An antibody Fv against an XRE-family transcriptional regulator from Prosthecobacter

The binder covered a mostly helical surface near the C-terminal end of the target, where leucines, a phenylalanine and a methionine lay among arginines, a lysine and a histidine. The target was a Prosthecobacter transcriptional regulator with an XRE-family helix-turn-helix domain, and the sequence used may be just one domain of it. However plausible they seem, all structures and binding effects described here were computed, not measured.

Target sequence: MTAEQIRTYRESKGLTQSQFASMLRVSPTAVTQWEKGQTPSGPASLLLEHLIENAPLFSCQGDTEGDLPLTLHEWETLERLRQALGFPSVREYVLHLIRRGMKMEGC

Starting design: VH: QVQLVQSGAEMKKPGASVKVSCKASGYTDTDYYMHWVRQAPGQGLEWMGWIVIINGLTNYAQKFQDWVTMTRDTSINTAYMELRLRSDDTAVYYCARLEFKEGQIALADWGQGTLVTVSS VL: DIQMTQSPSFLSASVGDRVTITCRASQGISNWLAWYQQKPGKAPKLLIYAASNLERGVPSRFGGSGSGTEFTLTISSLQPEDFATYYCQQLWNLPSTFGPGTKVEIK

Predicted starting complex, target first:
Amino acid sequence: MTAEQIRTYRESKGLTQSQFASMLRVSPTAVTQWEKGQTPSGPASLLLEHLIENAPLFSCQGDTEGDLPLTLHEWETLERLRQALGFPSVREYVLHLIRRGMKMEGC
Amino acid sequence: QVQLVQSGAEMKKPGASVKVSCKASGYTDTDYYMHWVRQAPGQGLEWMGWIVIINGLTNYAQKFQDWVTMTRDTSINTAYMELRLRSDDTAVYYCARLEFKEGQIALADWGQGTLVTVSS
Amino acid sequence: DIQMTQSPSFLSASVGDRVTITCRASQGISNWLAWYQQKPGKAPKLLIYAASNLERGVPSRFGGSGSGTEFTLTISSLQPEDFATYYCQQLWNLPSTFGPGTKVEIK
């Protein structure tokens, strides 16, 4: 995959380089270097290929990203709760909820 | 039916640390936020932060960020608040469980409080 | 940070009196406000959540109202067990903050 493919994917999801790095469990510096042309390697490159090629089902070890079919009311509720609990964004709060749920199920 | 039982009173000097425990009993849900709130003698209530019991995620009030550490031990349903003490930290320290109520939140269950006295 | 104030700071009342306590927020908090009762040497006890909803087990003589920046707690007929200090708490944003309290004393 190319630097342009990586950047296009990240931007299509509305993510900053720092947010994208957090999702992939890599440093923000790693994402910056990939978008400058450094080839991703190791576990991060496998995850990145999977994300670009697929819109798949959940996994215990990875994050899955795509449009969530939530109502306007559900989005507004999540926005309020994330502020009340001190999360920096709805995305971070939703990720927290998913990760807690997976941990409760043994993931 | 939920009871939060805290460790006993402590007397400490400035510069020491205190670790207050809060054990939940009669409770089956391990996915909740434990809040810590303190009350200096004759004063009001001051929020310190929270910890998520299942995964240990924390959020501290900025005032306490460099001074407090919140931890837990899920095997015994116990939360901990550790504070590096200064001379003005004499207070009763409460644990309180956050409950979600119809899309909002409230501190529904409280421990009995732990008096920490700081004296030179 | 959202500052909370209460009035009066103390009041003296007789059994059977109607008591009204006011809480004000420094900015709008919608109805994200709780009321607590605290007796000497005891932990706070939740009375009201979401400005107006009575917590389970709380006597119906307690009532809450308000939205935005101004809220009231009313005790319709004061009982001997109601002599305590009452605190409001905003749950709109972190850090969560409490009012300074209103002490209700026996006349």
């Amino acid at each position: 995959m190319t630097a342009e493919q990586i950047r296009t994917y990240r931007e299509s999801k509305g993510l900053t380089q720092s947010q994208f790095a957090s999702m992939l469990r890599v440093s923000p510096t790693a994402v910056t270097q990939w978008e400058k042309g450094q080839t991703p390697s190791g576990p991060a490159s496998l995850l990145l290929e999977h994300l670009i090629e697929n819109a798949p089902l959940f996994s215990c070890q990875g994050d899955t990203e795509g449009d969530l079919p939530l109502t306007l009311h559900e989005w507004e509720t999540l926005e309020r709760l994330r502020q009340a609990l001190g999360f920096p964004s709805v995305r971070e709060y939703v990720l927290h909820l998913i990760r807690r749920g997976m941990k409760m199920e043994g993931c | 039916q939920v009871q939060l039982v805290q460790s006993g009173a402590e007397m400490k000097k400035p510069g020491a640390s205190v670790k207050v425990s809060c054990k939940a009993s009669g409770y089956t849900d391990t996915d909740y936020y434990m809040h810590w709130v303190r009350q200096a003698p004759g004063q009001g209530l001051e929020w310190m932060g929270w910890i998520v019991i299942i995964n240990g995620l924390t959020n501290y009030a900025q005032k306490f960020q460099d001074w407090v550490t919140m931890t837990r031990d899920t095997s015994i349903n116990t939360a901990y608040m550790e504070l590096r003490l200064r001379s003005d930290d004499t207070a009763v320290y409460y644990c309180a469980r956050l409950e979600f109520k119809e899309g909002q939140i409230a501190l529904a269950d409280w421990g009995q409080g732990t008096l920490v006295t700081v004296s030179s | 940070d959202i500052q909370m104030t209460q009035s009066p700071s103390f009041l003296s009342a007789s059994v059977g009196d109607r008591v009204t306590i006011t809480c004000r927020a420094s900015q709008g908090i919608s109805n994200w406000l709780a009321w607590y009762q605290q007796k000497p040497g005891k932990a706070p006890k939740l009375l009201i959540y979401a400005a107006s909803n009575l917590e389970r087990g709380v006597p119906s003589r307690f009532g809450g109202s308000g939205s935005g920046t101004e809220f009231t707690l009313t005790i319709s007929s004061l009982q001997p067990e109601d002599f305590a200090t009452y605190y409001c708490q905003q749950l709109w944003n972190l850090p969560s903050t409490f009012g300074p309290g209103t002490k209700v004393e026996i006349k």

Binder residues are marked HC (heavy chain) or LC (light chain) and numbered sequentially along each chain, without an antibody numbering scheme. In the starting model, HC D31 formed a salt bridge with target R100, and HC Y33 lay against target L85 while hydrogen bonding to H96 and R100. CDR-H2 stretched from target L85 to M104, while the light chain covered target R80 through G86. Each mutant was built on, and compared with, the best design so far, called the working design.

When HC I54->S + LC W92->S was modeled, the complex was greatly destabilized. HC I54 had rested on target R100, K103 and M104, and LC W92 had lain against target R80, hydrogen bonding to it through its own backbone. The mutant yielded no reliable pose. Serine offers little nonpolar surface, so packing was probably lost at both ends of the site. The starting design was kept.

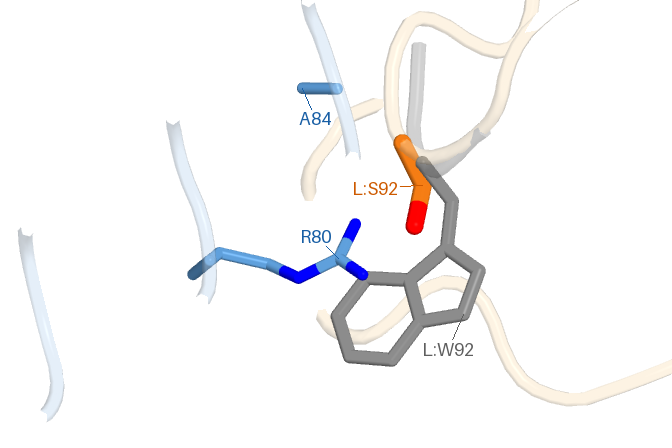
LC W92->S is overlaid on the earlier pose near target R80 and A84, with the old side chain gray, the new one orange and target residues blue. These views use one predicted model apiece and draw its polar contacts as dashes; some don't hold up in repeat predictions, and the text doesn't count them.

HC D29->L + LC N93->K, in CDR-H1 and CDR-L3, was predicted to favor binding. HC D29 had made no consistent contact, and the leucine only grazed target M104. LC N93 had hydrogen bonded to target R80, whereas the lysine just brushed R80, Q83 and A84. Such faint contacts did not explain the gain. The mutant became the working design.

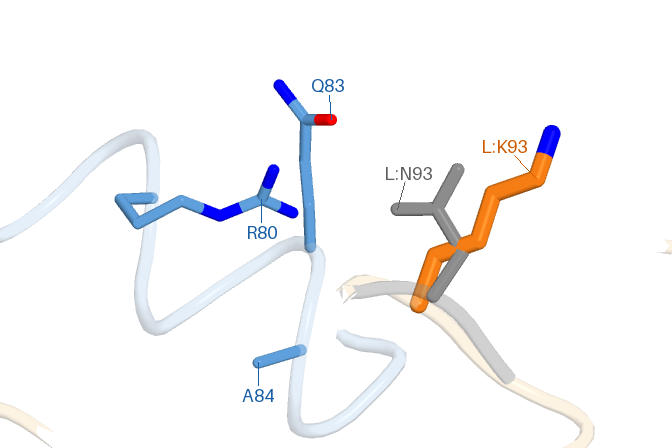
LC N93->K is shown with target R80, Q83 and A84.

HC Y33->W + LC L94->N left the Fv a much weaker predicted binder. HC Y33 had packed against target L85 and R100 and hydrogen bonded to H96 and R100, while LC L94 had covered target A84, L85 and G86. No dependable pose emerged. Tryptophan is bulkier than tyrosine and lacks its hydroxyl, so it may have fitted poorly, though the asparagine could also have contributed.

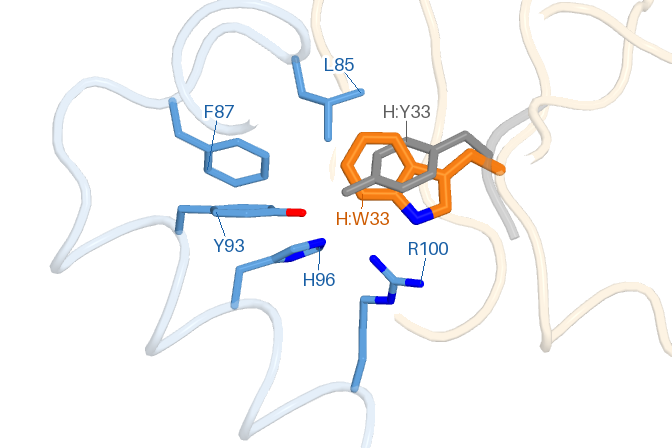
HC Y33->W is overlaid on the earlier pose with target L85, F87, Y93, H96 and R100.

Modeling HC I54->L + LC L94->S gave a more stable complex. HC I54 had been touching target K103 and M104, and leucine reached R100 as well. LC S94 gave up the packing on target A84 through G86 but formed a backbone-to-backbone hydrogen bond with Q83. Meanwhile, HC N59 lost its bond to the target G86 backbone, and HC F100 loosened from target L81 and L85. The new contacts apparently outweighed these losses, and both substitutions joined the working design.

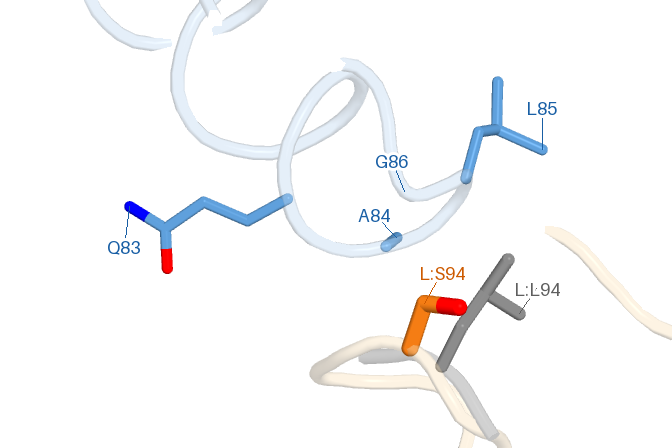
LC L94->S is shown with target Q83, A84, L85 and G86.

HC N55->D + LC E55->Q, in CDR-H2 and CDR-L2, was computed to disfavor binding. HC N55 had skimmed target H96, R100 and K103, and the aspartate settled against K103 without a salt bridge. LC position 55 had no lasting target contact in either form. HC R72 came near the like-charged target K103, and HC Y33 stopped packing on target R100, either of which may have been costly. The working design stood.

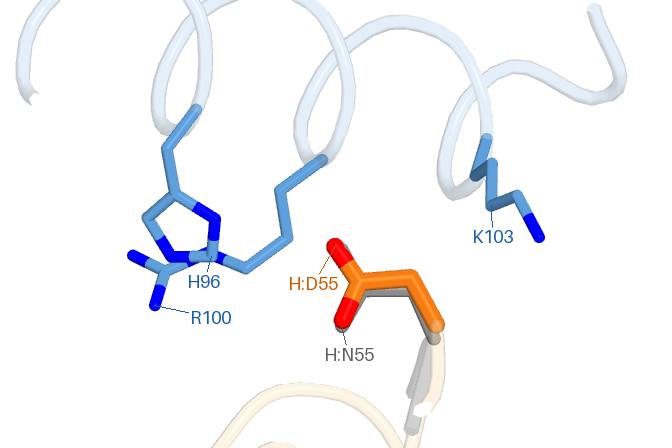
HC N55->D is shown with target H96, R100 and K103.

HC D31->F + HC Y33->M made the Fv a far weaker binder in the prediction. HC F31 traded the salt bridge with target R100 for a backbone hydrogen bond to it and packing on R100, K103 and M104. HC M33 still touched target L85 but lost the tyrosine's contacts with H96 and R100. HC I105 gained contact with target L85, while HC L54 left M104 and HC L57 left H96. Added nonpolar contact seemed a poor replacement for polar side chains around the arginine.

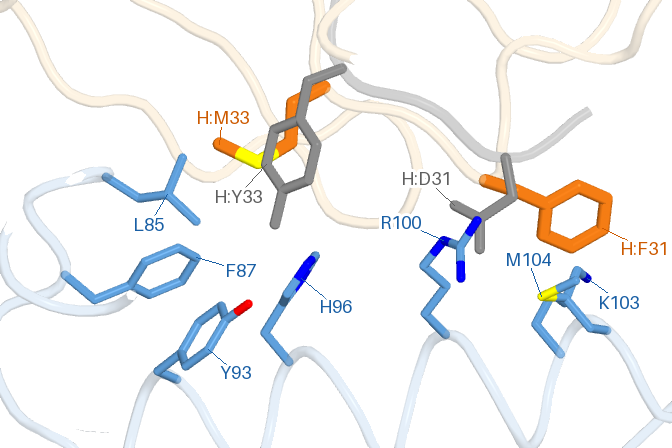
HC Y33->M and HC D31->F are shown with target L85, F87, Y93, H96, R100, K103 and M104.

With HC Y33->H + LC W32->L, the modeled complex was strongly destabilized. LC W32, in CDR-L1, had spread across target R80, L81 and A84, and HC Y33 had linked target L85 to H96 and R100. The mutant could not be placed with confidence. Both replacements were smaller, so histidine may have fallen short of the tyrosine's partners while leucine covered less of the helix.

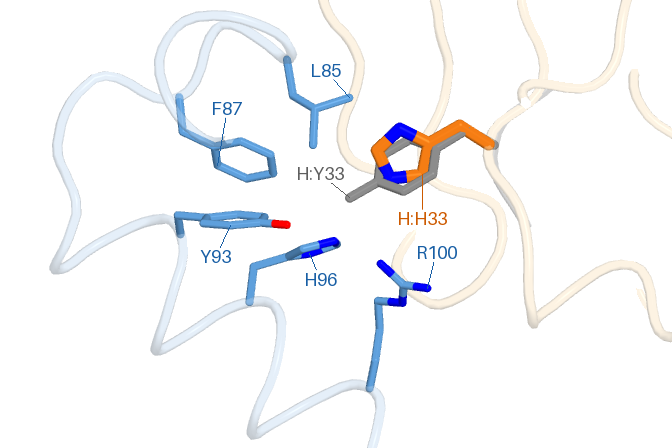
HC Y33->H is overlaid on the earlier pose with target L85, F87, Y93, H96 and R100.

HC Y33->E + HC L54->V, in CDR-H1 and CDR-H2, was expected to disfavor binding heavily. Both original residues had packed against target R100, and no trustworthy pose was found without them. Glutamate could in principle pair with arginine, but it has no ring to lay against target L85. The shorter valine may also have struggled to span target R100, K103 and M104.

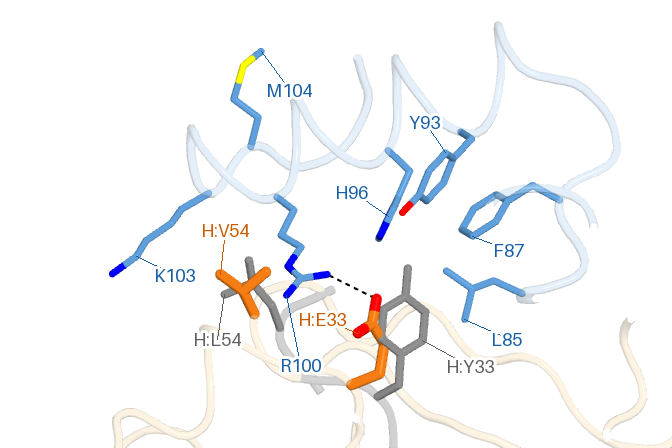
HC Y33->E and HC L54->V are shown with target L85, F87, Y93, H96, R100, K103 and M104.

HC N59->S + HC F100->Q left a weaker predicted binder. HC N59 had hydrogen bonded to the backbone of target L85, which the shorter serine only grazed. HC F100, in CDR-H3, had lightly touched target L81, L85 and Y93, whereas glutamine made no consistent contact. Either the lost bond or the lost nonpolar cover could have accounted for the decline.

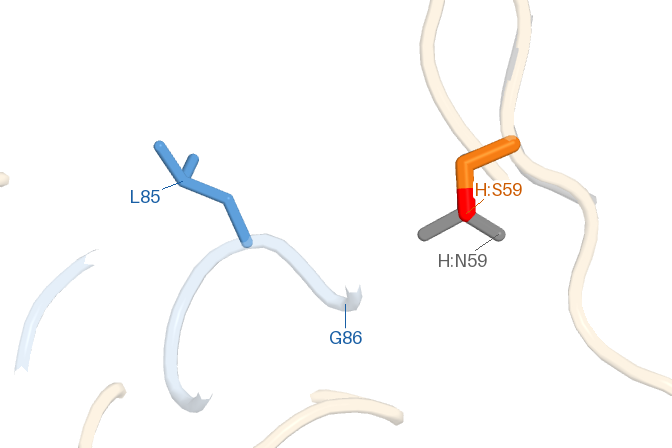
HC N59->S is shown with target L85 and G86.

When HC L29->D + HC N55->D was modeled, the complex was stabilized. HC L29 had no stable contact by then, and the restored aspartate only brushed target M104. HC D55 replaced the asparagine's glancing contacts with a hydrogen bond to target H96, while HC Y33 gave up its own bond to that histidine. An acid plausibly suited this basic stretch of the target. However, HC N55->D had fared worse alongside LC E55->Q, so its effect may have depended on context. Both substitutions were carried forward.

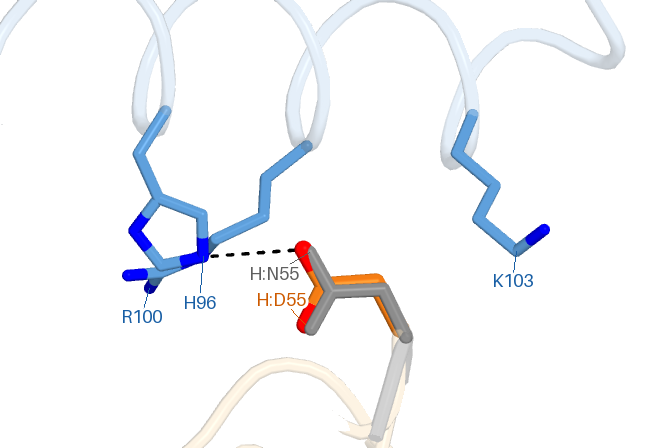
HC N55->D is shown with target H96, R100 and K103.

HC D55->L + LC S94->K, in CDR-H2 and CDR-L3, was predicted to work against binding. HC L55 exchanged the bond to target H96 for packing on R99, R100 and K103, and HC Y33 regained its bond to H96. LC K94 kept the backbone bond to target Q83 and added contact with G86, while HC N59 switched from the target L85 backbone to that of G86. Removing an acid and adding a base may have been unfavorable against so positive a surface.

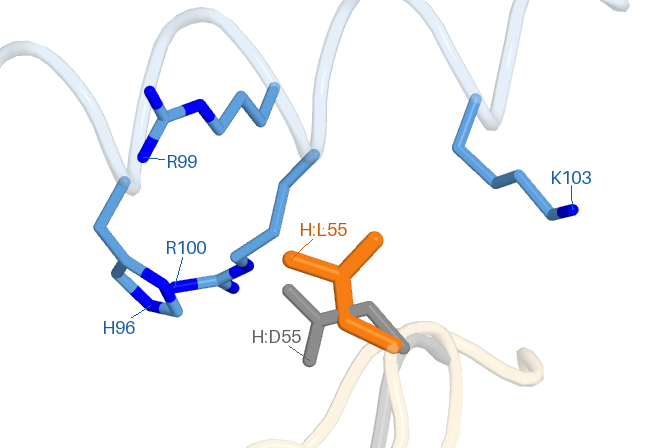
HC D55->L is shown with target H96, R99, R100 and K103.

HC L54->H + HC F100->N left the Fv a much poorer binder by computation. HC H54 still met target K103 and M104 but no longer packed on R100, and HC Y33 also lost its packing there. HC N100 lacked the phenylalanine's contact with target L81. The polar replacements probably left nonpolar target surface less well covered in both places.

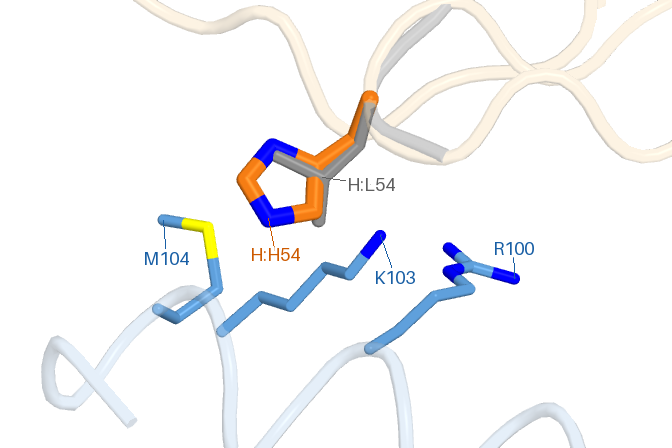
HC L54->H is shown with target R100, K103 and M104, with the old binder overlaid on the new pose.

On modeling HC Y33->D + HC D55->T, the complex became far less stable. HC D33 formed a salt bridge with target R100 but lost the tyrosine's packing on L85 and R100, and HC W50 also stopped packing on target L85. HC T55 leaned on target R100 instead of bonding to H96. The new charge pair evidently did not make up for these combined losses.

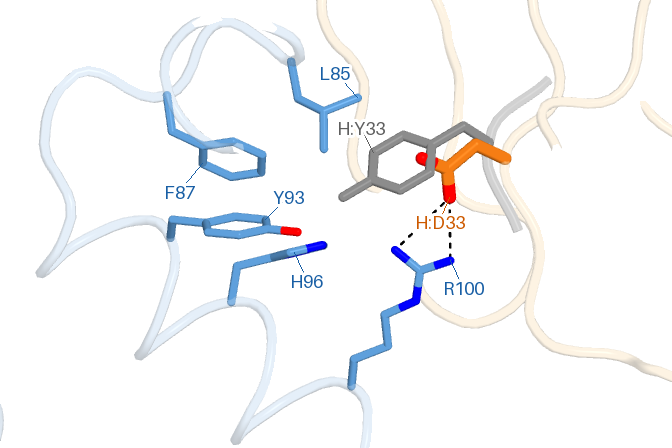
HC Y33->D is shown with target L85, F87, Y93, H96 and R100.

HC Y33->F + LC S94->R, in CDR-H1 and CDR-L3, strongly disfavored binding in the model. Without the hydroxyl, HC F33 lay on target L85 and F87 and lost both its bond and its packing with R100, although HC D31 gained packing there. LC R94, like the earlier lysine, kept the bond to target Q83 and touched G86, and HC N59 again switched from target L85 to G86. The missing hydroxyl and the long basic side chain were both plausible causes.

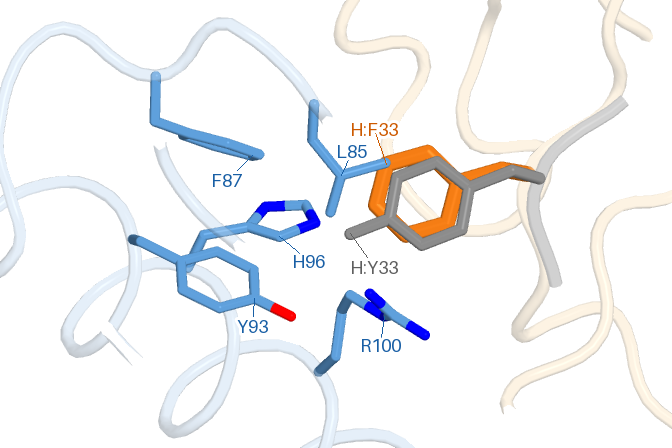
HC Y33->F is shown with target L85, F87, Y93, H96 and R100.

HC Y33->V + LC L91->Q made for a far weaker predicted binder. HC V33 only skimmed target R100, with neither the tyrosine's hydrogen bond nor its packing on L85, and HC D55 lost its bond to target H96. LC position 91 grazed target A84 both before and after, which suggested that the small valine was the larger problem.

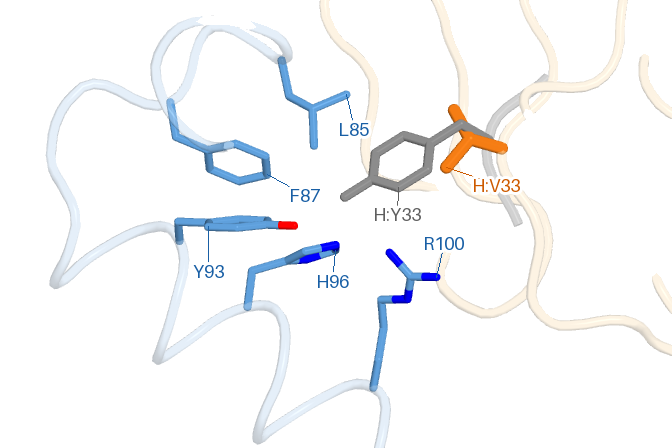
HC Y33->V is shown with target L85, F87, Y93, H96 and R100.

When HC Y33->F + HC N59->T was modeled, the complex was severely destabilized. HC F33 again sat on target L85 and F87 without bonding to R100. HC T59 lost the asparagine's bond to the target L85 backbone and made no consistent contact. The same loss at R100 in both phenylalanine mutants suggested that an aromatic ring alone was not enough.

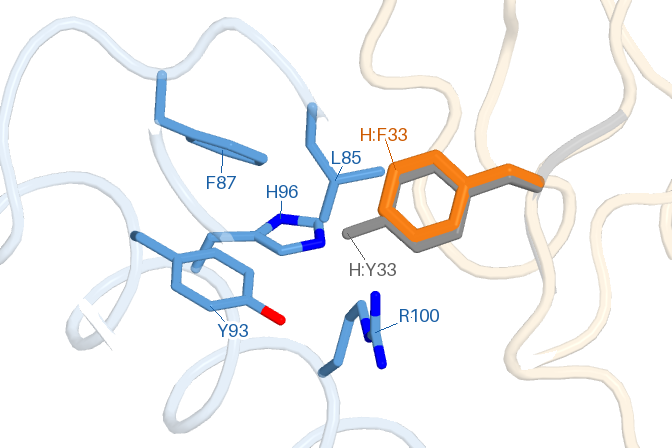
HC Y33->F is shown with target L85, F87, Y93, H96 and R100.

HC D55->Y + HC L98->Y, in CDR-H2 and CDR-H3, was computed to disfavor binding sharply. HC Y55 kept a hydrogen bond to target H96 and added packing on H96, R99 and R100. HC Y33 regained its bond to target H96 but lost its packing on R100. HC L98 had brushed target L85, whereas the tyrosine made no lasting contact. The larger rings may have disturbed the fit around HC Y33, and the lost negative charge may also have mattered.

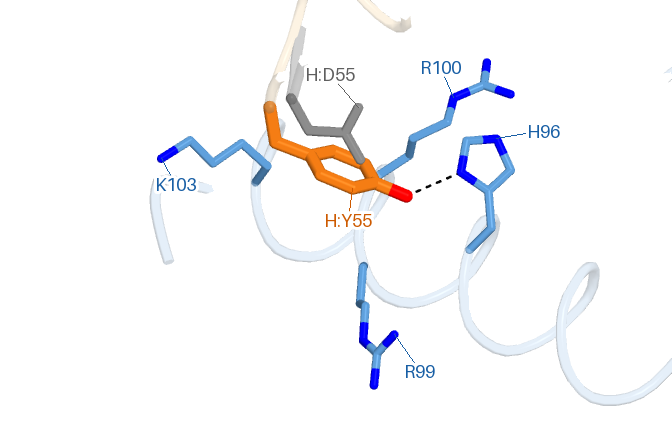
HC D55->Y is shown with target H96, R99, R100 and K103.

The best design overall carried HC I54->L + HC N55->D + LC N93->K + LC L94->S, with HC D29 restored. It was predicted to bind far better than the starting design, and its modeled interface was of moderate confidence.

Final design: VH: QVQLVQSGAEMKKPGASVKVSCKASGYTDTDYYMHWVRQAPGQGLEWMGWIVILDGLTNYAQKFQDWVTMTRDTSINTAYMELRLRSDDTAVYYCARLEFKEGQIALADWGQGTLVTVSS VL: DIQMTQSPSFLSASVGDRVTITCRASQGISNWLAWYQQKPGKAPKLLIYAASNLERGVPSRFGGSGSGTEFTLTISSLQPEDFATYYCQQLWKSPSTFGPGTKVEIK

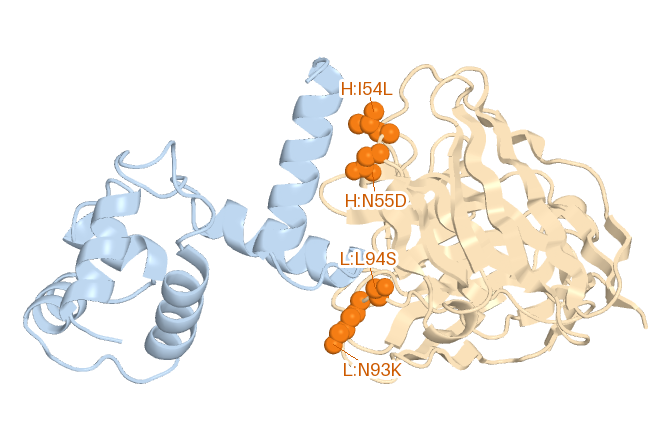
The whole final complex is shown with the target pale blue, the binder pale orange and side chains that differ from the start as orange spheres.

Because substitutions always came in pairs, the preferences at single positions are inferences. The predictions most consistently favored tyrosine at HC 33, with its ring against target L85 and a hydrogen bond to R100. Every mutant that replaced it fared far worse, whereas its bond to target H96 appeared dispensable. Around the basic target helix, they favored aspartate at HC 31 for R100, leucine at HC 54 across R100, K103 and M104, and, with less certainty, aspartate at HC 55 for H96.

Elsewhere, the favored design had asparagine at HC 59 bonding to the target L85 backbone, phenylalanine at HC 100 on target L81, and tryptophans at LC 32 and LC 92 around target R80. It combined a small serine at LC 94, backbone-bonded to target Q83, with lysine at LC 93, whose role remained unexplained. HC W50, V52 and L57 covered target L85, F87, H96 and R100 between them but were never varied. The predictions argued against shrinking the aromatic residues, putting short or polar side chains at HC 54, placing long basic ones at LC 94, or trading the acids facing the target's basic helix for extra nonpolar contact.